# Designing a minibinder for a Papilio NSUN5/RCM1 protein

The target is the NSUN5/RCM1 N-terminal domain-containing protein from Papilio.

Target sequence: MFEHSIKVPRHYKIAANILKKVSTEGGSVKTLLYDNKLRHFRTNVLFALITETIKHAAHIDKIFDSCSLLKNESRLDPWLAKILTAELLFGKKTLPGKSKPEKTILSYKEQFEKYTDDHEDDLKSKDQ

Starting binder: NEEVEKIMEKIKSVYYPLEERLEDIIYKLDDLGNYEAAELVDKLDDKLFEIFLEIYEEVEKQQ

Structure prediction before any mutation:
Amino acid sequence: MFEHSIKVPRHYKIAANILKKVSTEGGSVKTLLYDNKLRHFRTNVLFALITETIKHAAHIDKIFDSCSLLKNESRLDPWLAKILTAELLFGKKTLPGKSKPEKTILSYKEQFEKYTDDHEDDLKSKDQ
Amino acid sequence: NEEVEKIMEKIKSVYYPLEERLEDIIYKLDDLGNYEAAELVDKLDDKLFEIFLEIYEEVEKQQ
């Protein structure tokens, strides 16, 4: 029995699609946002989502591997998962949580935090 | 053009709350298991997004 809906808020869907294109084909996030009709839709929000995810990509990849997230959640688009995880851990630190993909990512929050705590030295550079 | 910018802001102020309401309705219908209704509202939401972008393009032409 499958859950049927994969609907997410539109800005997450768009951000995931752009992240995928940049990650797999190369190119500029600004070009993809500002050189087409998307320039009229929340471009500052989209830019922040995408760049925050790119900034933490290696961290997110390690977290996903530690939880086998993409293996366990085979129906979840990997690029959407990265956008949502970056928002939850590094961006606004919250998700609205109304969509099923958001609920899925939220259900992993404790595992994400445990991994971060266990690997603090690998994931953060800190000095005083 | 100041007048065009004010019209564009009014369009945004109507579209963004409406789009959020449609998404909320979609999620609620999906949670209730009414997938046919959720798909119909999703199509409405997608069409509104396309029209929103076209309205913006047409208004922008006046600049």
């Amino acid at each position: 029995m499958f859950e049927h809906s994969i609907k997410v808020p539109r800005h997450y869907k768009i951000a995931a699609n752009i992240l995928k294109k940049v990650s797999t084909e190369g190119g500029s996030v600004k070009t993809l946002l500002y050189d087409n009709k998307l320039r009229h839709f929340r471009t500052n929000v989209l830019f922040a989502l995408i760049t925050e995810t790119i900034k933490h990509a290696a961290h997110i990849d390690k977290i996903f591997d530690s939880c086998s997230l993409l293996k366990n959640e085979s129906r979840l688009d990997p690029w959407l998962a990265k956008i949502l995880t970056a928002e939850l851990l590094f961006g606004k630190k919250t998700l609205p949580g109304k969509s099923k993909p958001e609920k899925t990512i939220l259900s992993y929050k404790e595992q994400f935090e445990k991994y971060t705590d266990d690997h603090e030295d690998d994931l953060k550079s800190k000095d005083q | 053009n100041e007048e065009v910018e004010k019209i564009m802001e009014k369009i945004k102020s109507v579209y963004y709350p409406l789009e959020e309401r449609l998404e909320d309705i979609i999620y609620k219908l999906d949670d209730l298991g009414n997938y046919e209704a959720a798909e119909l509202v999703d199509k409405l939401d997608d069409k509104l997004f396309e029209i929103f972008l076209e309205i913006y393009e047409e208004v922008e032409k006046q600049q």

All structures here are computed, and every effect on binding is a prediction drawn from them rather than a measurement.

## L53F

What happens when phenylalanine replaces Leu53 in the binder's second helix?

Result: Predicted binding is greatly reduced relative to the parent sequence, meaning the best design so far. Leu53 lies against target Lys37 and His40, while the variant has no reliable modelled placement. A rigid ring may fit poorly in a space that suits branched leucine, so Leu53 stays.

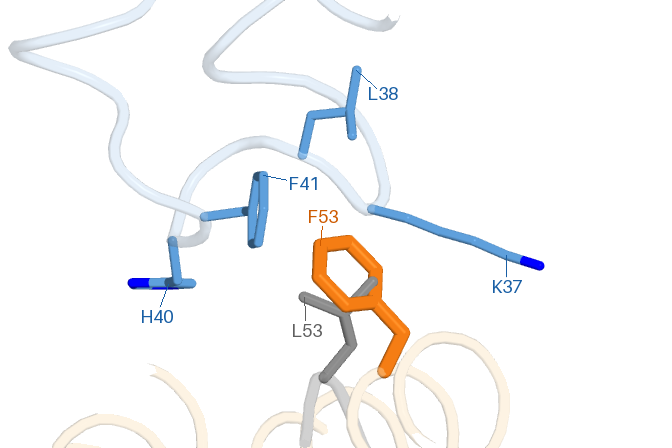
L53F beside target Lys37, Leu38, His40 and Phe41, with the old side chain gray, the new one orange and target residues blue. Here and below, any dashes link polar atoms that lie close in one sampled model; the text counts only contacts that most of the models share.

## F49W

How does tryptophan compare with Phe49 in the binder's second helix?

Result: The variant is a much poorer predicted binder and is set aside. Phe49 nestles against target Arg10, Ile14 and Phe41, a largely nonpolar patch. Tryptophan's contacts are uncertain, but its double ring may be too large for this site.

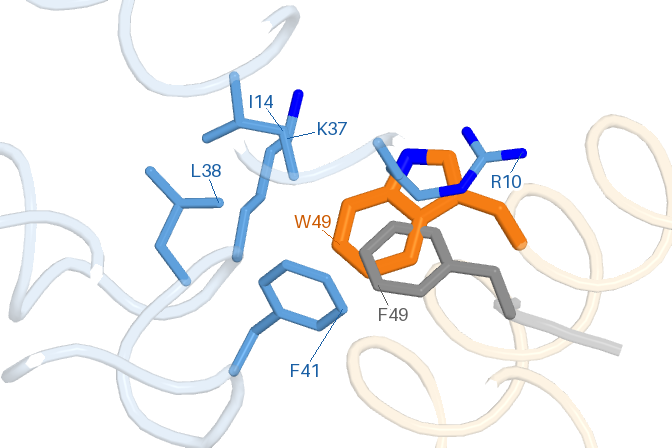
F49W with target Arg10, Ile14, Lys37, Leu38 and Phe41.

## Y15K

Can lysine stand in for Tyr15 in the binder's first helix?

Result: By the model, the variant is far less likely to bind. Tyr15, which is retained, rests on target Phe41. The model cannot place the lysine variant with confidence, perhaps because a flexible, charged chain covers that ring poorly.

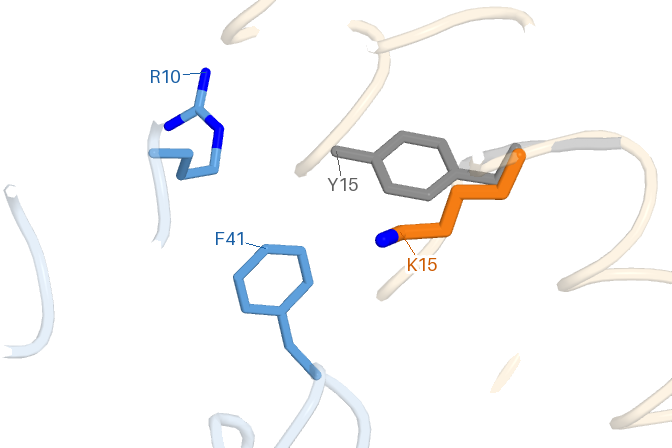
Y15K laid onto the parent's pose, with target Arg10 and Phe41.

## E57F

What does phenylalanine do in place of the binder's second-helix Glu57?

Result: The variant comes out behind in the prediction and is dropped. Glu57 lies along target Lys37 and forms a salt bridge, a pairing of opposite charges, with target Arg39. Phenylalanine cannot make that bridge, a likely cost, although its own contacts are unresolved.

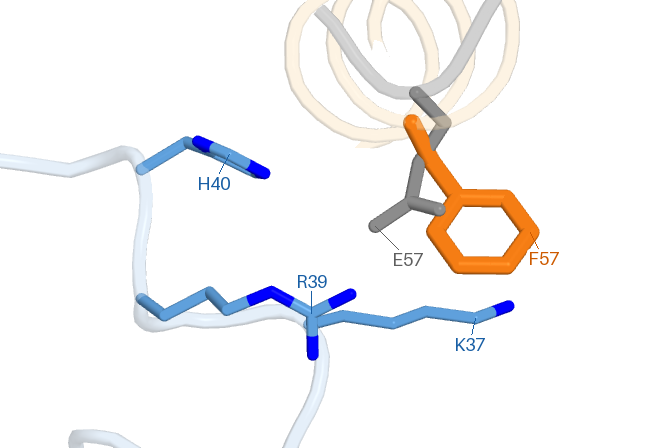
E57F with target Lys37, Arg39 and His40.

## Y16R

How does arginine fare at Tyr16 in the binder's first helix?

Result: Predicted binding falls sharply, so tyrosine stays. Tyr16 presses against target Phe41 and Arg42 and hydrogen-bonds to the Arg42 backbone. No dependable pose emerges with arginine, which can donate hydrogen bonds but probably cannot reproduce this combination of ring packing and bond geometry.

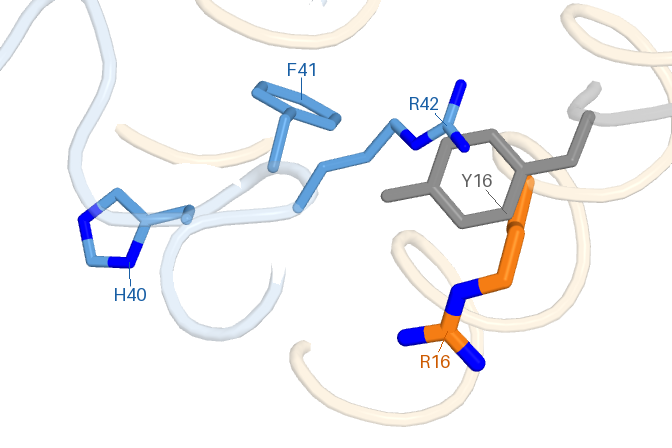
Y16R with target His40, Phe41 and Arg42.

## D30L

What follows from exchanging the binder's first-helix Asp30 for leucine?

Result: The variant is inferior by the score and is not kept. Asp30 forms a salt bridge with target Lys100. Leucine is similar in shape but uncharged, so losing that attraction is a plausible cause. Where the variant would sit is unclear.

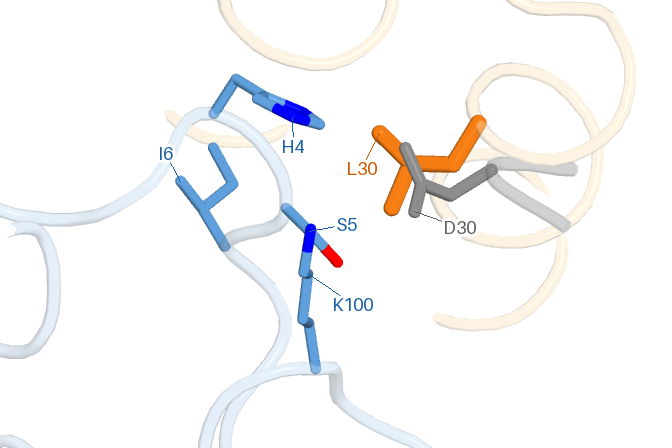
D30L with target His4, Ser5, Ile6 and Lys100.

## I26F and F49Y

What if the binder takes phenylalanine at first-helix Ile26 together with tyrosine at second-helix Phe49?

Result: The pair gives a poorer predicted binder, and neither replacement is kept. Ile26 touches target Lys7, while Phe49 meets target Arg10, Ile14 and Phe41. Extra bulk at 26 or a hydroxyl at 49 could be unwelcome, but the variant has no trustworthy pose and the two effects cannot be separated.

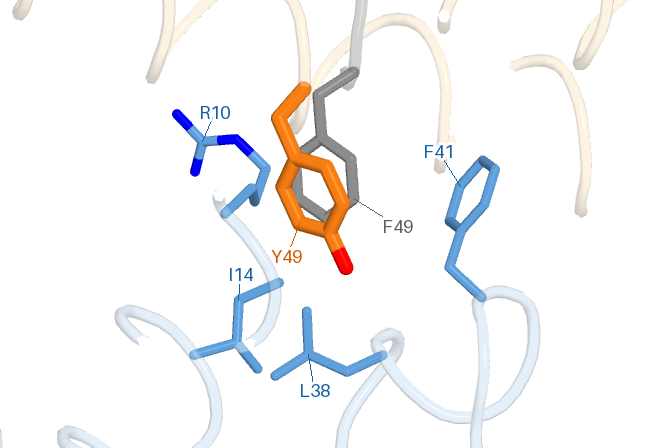
The F49Y replacement with target Arg10, Ile14, Leu38 and Phe41.

## E19L

Does leucine suit the position of Glu19 in the binder's first helix?

Result: Predicted binding is reduced, and the parent sequence stands. Glu19 pairs with the positive charge of target Arg10. The leucine variant's contacts remain uncertain, but the outcome suggests that a negative charge is useful near this basic surface.

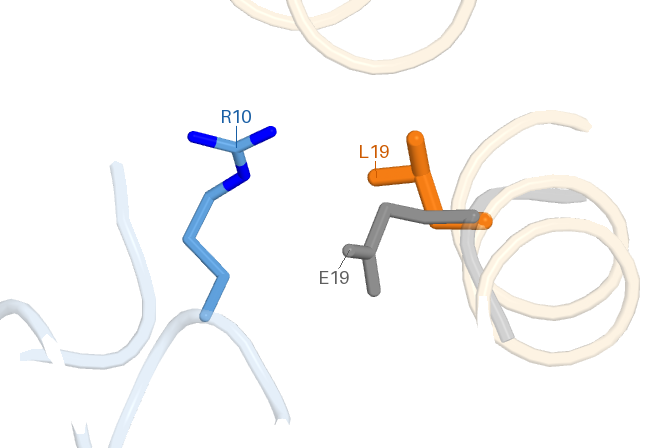
E19L laid onto the parent's pose, with target Arg10.

## D45Y

How does the design respond to tyrosine at the binder's second-helix Asp45?

Result: The variant comes out far behind in the prediction and is discarded. Asp45 forms salt bridges with target Lys7 and Arg10, and a backbone hydrogen bond also links it to Arg10. The model finds no convincing arrangement with tyrosine, which removes the charge and may crowd this polar network.

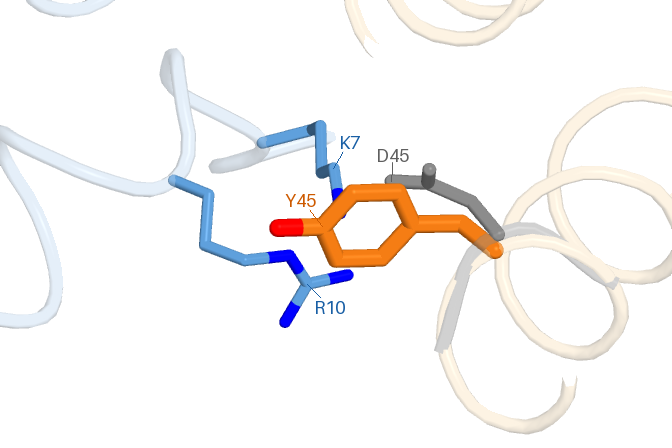
D45Y laid onto the parent's pose, with target Lys7 and Arg10.

## F49M

Can methionine take over from the binder's Phe49?

Result: The model rates this variant much less likely to bind, so phenylalanine remains. Methionine is nonpolar but lacks the flat face that Phe49 offers target Arg10, Ile14 and Phe41, and its placement is unsettled. Taken with F49W, this suggests that size and shape matter here as well as hydrophobicity.

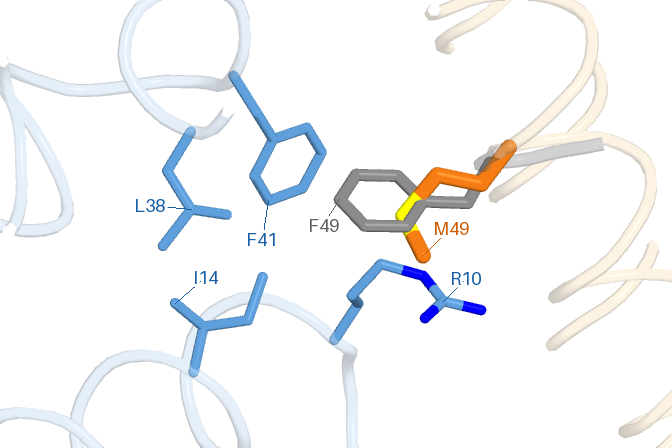
F49M laid onto the parent's pose, with target Arg10, Ile14, Leu38 and Phe41.

## E19R

What is the effect of reversing the charge of the binder's Glu19 with arginine?

Result: The variant is a poorer predicted binder and is not carried forward. The parent's salt bridge to target Arg10 is impossible with arginine, and the model offers no firm alternative. Both leucine and arginine fall short here, consistent with a preference for an acid.

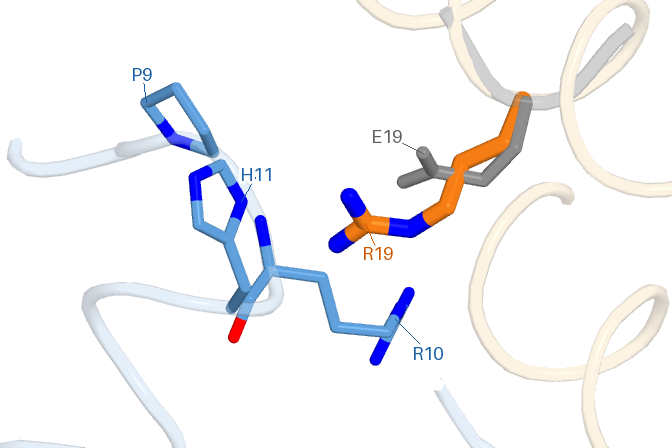
E19R laid onto the parent's pose, with target Pro9, Arg10 and His11.

## F49E

How does glutamate compare with the binder's Phe49?

Result: The variant is markedly inferior by the score and is set aside. Glutamate could in principle pair with target Arg10, but it gives up the ring that covers target Ile14 and Phe41, and no credible pose results. Like the other replacements here, it suggests that the patch is closely matched to phenylalanine.

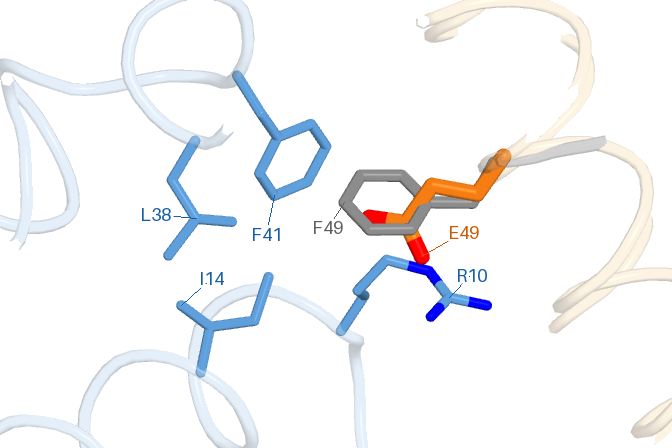
F49E laid onto the parent's pose, with target Arg10, Ile14, Leu38 and Phe41.

## F52G

What happens when Phe52 in the binder's second helix becomes glycine?

Result: Predicted binding is reduced, and Phe52 is retained. Its ring only grazes target His40 and Phe41, and the variant's placement is doubtful, so contacts explain little. Glycine tends to destabilize helices, and the ring may also support the binder's own fold.

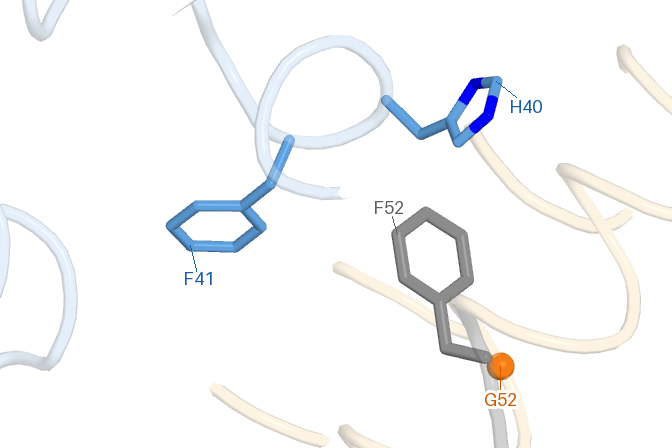
F52G laid onto the parent's pose, with target His40 and Phe41.

## E23D and Y27F

What comes of shortening Glu23 to aspartate while changing Tyr27 to phenylalanine, both in the binder's first helix?

Result: Predicted binding is improved, and this variant becomes the parent sequence. Glu23 lay against target Pro9 and hydrogen-bonded to the target Arg10 backbone, whereas Asp23 forms a salt bridge with target Lys7. Phe27 keeps tyrosine's contacts with target Lys7, Val8, Lys98 and Ser99 and adds Pro9.

The shorter acid and the less polar ring may fit better together along this target loop, but neither can be credited alone. The gain comes despite the loss of salt bridges from binder Glu19 to target Arg10 and from binder Asp46 to target Lys7. The earlier preference for Glu19 may therefore reflect local charge more than one particular pairing.

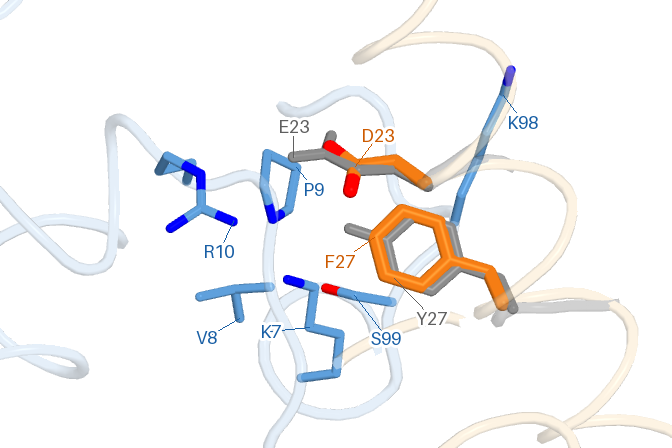
Y27F and E23D with target Lys7, Val8, Pro9, Arg10, Lys98 and Ser99.

## Y16F

What does changing the binder's Tyr16 to phenylalanine do?

Result: The variant is far less likely to bind, by the model, and tyrosine is kept. Phenylalanine preserves the ring that meets target Phe41 and Arg42, yet the complex cannot be modelled with confidence. Only the hydroxyl is missing, which points to its likely hydrogen bond with the Arg42 backbone. Together with Y16R, this suggests that the site needs both ring and hydroxyl.

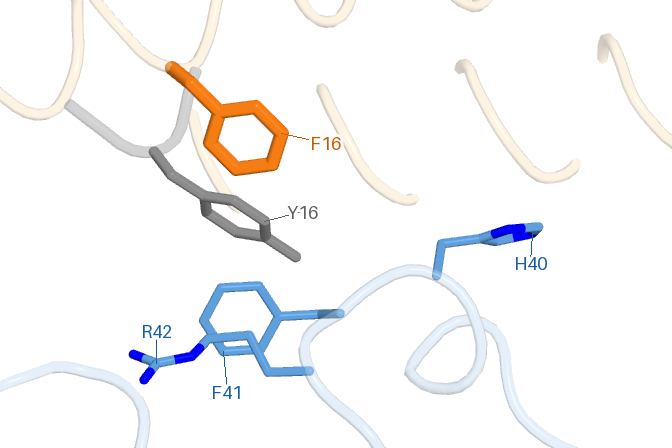
Y16F with target His40, Phe41 and Arg42.

## Y15E

How does glutamate fare at the binder's Tyr15?

Result: Predicted binding drops steeply, leaving the parent sequence in place. The ring that rests on target Phe41 is gone, and the variant's contacts are uncertain. Since either charge gives a large loss here, the missing aromatic surface is the likelier explanation.

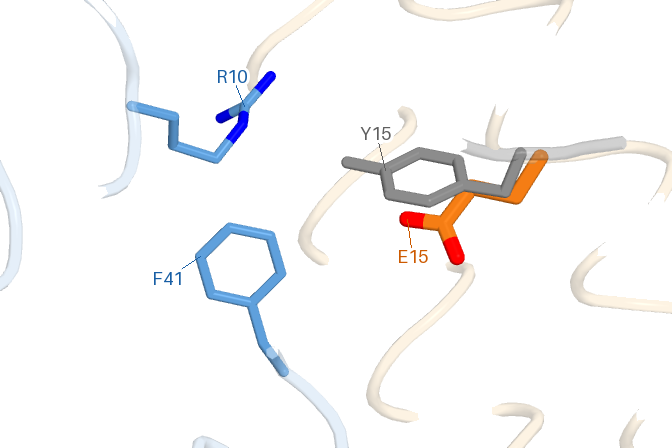
Y15E with target Arg10 and Phe41.

## E39D

What happens when Glu39 in the binder's second helix is shortened to aspartate?

Result: The variant comes out ahead in the prediction and becomes the parent sequence. Glu39 has no lasting contact with the target, whereas Asp39 hydrogen-bonds to target His4 and forms a salt bridge with target Lys7. Binder Tyr35 also regains the contact with His4 seen in the starting design. The charge is the same, so the shorter, less flexible side chain probably positions it better.

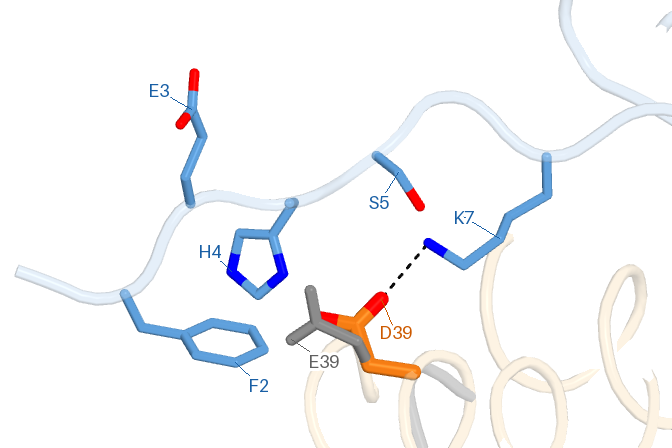
E39D with target Phe2, Glu3, His4, Ser5 and Lys7.

## D39W and F52S

How do tryptophan at Asp39 and serine at Phe52 work together in the binder's second helix?

Result: This is a much poorer predicted binder, and both replacements are dropped. Tryptophan removes the acid that engages target His4 and Lys7, while serine removes the ring that brushes target His40 and Phe41. Earlier variants favor aspartate at 39 and phenylalanine at 52, so both changes could contribute. The pose is unreliable, and their shares are unknown.

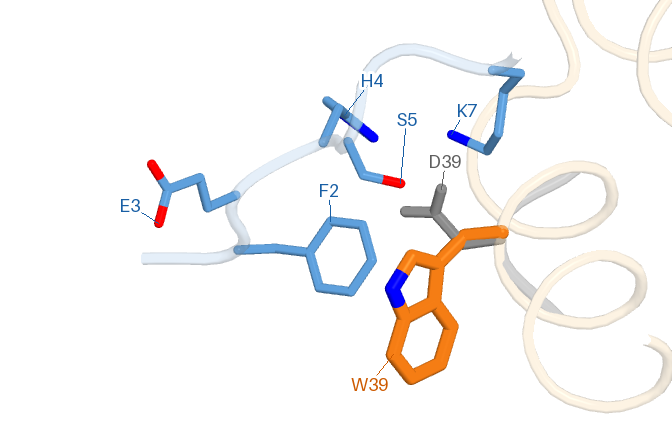
The D39W replacement laid onto the parent's pose, with target Phe2, Glu3, His4, Ser5 and Lys7.

## Y56M

What does methionine do in place of the binder's second-helix Tyr56?

Result: The variant is a better predicted binder, and Met56 is carried forward. Both side chains lie against target His40, so the local contact does not explain the gain. Elsewhere, binder Glu20 gains a salt bridge to target Arg42, binder Asp46 gains one to target Lys13, and binder Ala38 meets target Lys7. Flexible methionine may let the helices settle differently against the target.

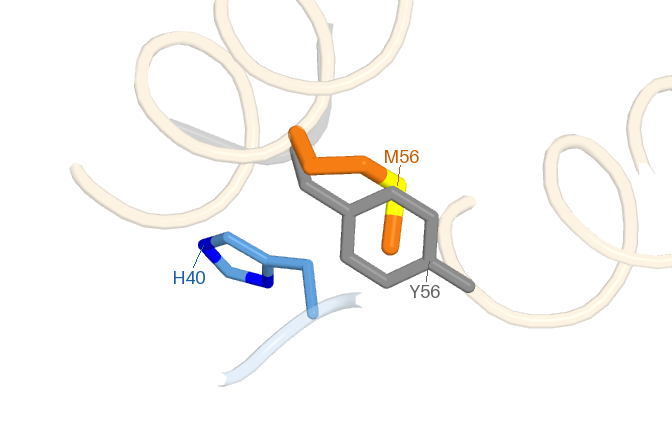
Y56M with target His40.

## The resulting design

The best design overall carries E23D, Y27F, E39D and Y56M. Its predicted binding is greatly improved over the start, and its interface is modelled with confidence.

Final binder: NEEVEKIMEKIKSVYYPLEERLDDIIFKLDDLGNYEAADLVDKLDDKLFEIFLEIMEEVEKQQ

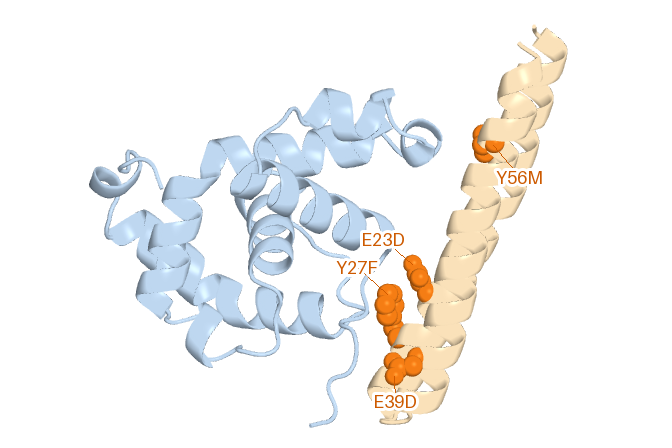
The whole final complex, with the target pale blue, the binder pale orange and side chains that differ from the start as orange spheres.

## What this target wants from a binder

The predictions favor closely fitted rings around target Phe41. On the binder, that means Tyr15, Tyr16 with its hydroxyl available to the target backbone, and Phe49, which in the final model also meets target Arg10, Ile14 and Leu38. Nearby, they favor Leu53 against target Lys37, with Phe52 and Met56 against target His40.

Around this patch, the predictions favor acids facing the target's basic residues. Binder Asp45 pairs with target Arg10, Asp39 with Lys7, Asp30 with Lys100 and Glu57 with Arg39, while Glu19 ends up paired with Arg42. Length matters as well as charge, since aspartate is preferred to glutamate at 39. Binder Phe27 covers target Lys7 to Pro9, Lys98 and Ser99. It is supported only in combination with Asp23, whose salt bridge does not persist in the final model.

The predictions argue against trading these acids for nonpolar or aromatic side chains, reversing the charge at binder position 19, or putting charged residues at 15, 16 or 49. They also disfavor larger side chains at 49 or 53, methionine at 49, glycine at 52 and loss of the Tyr16 hydroxyl.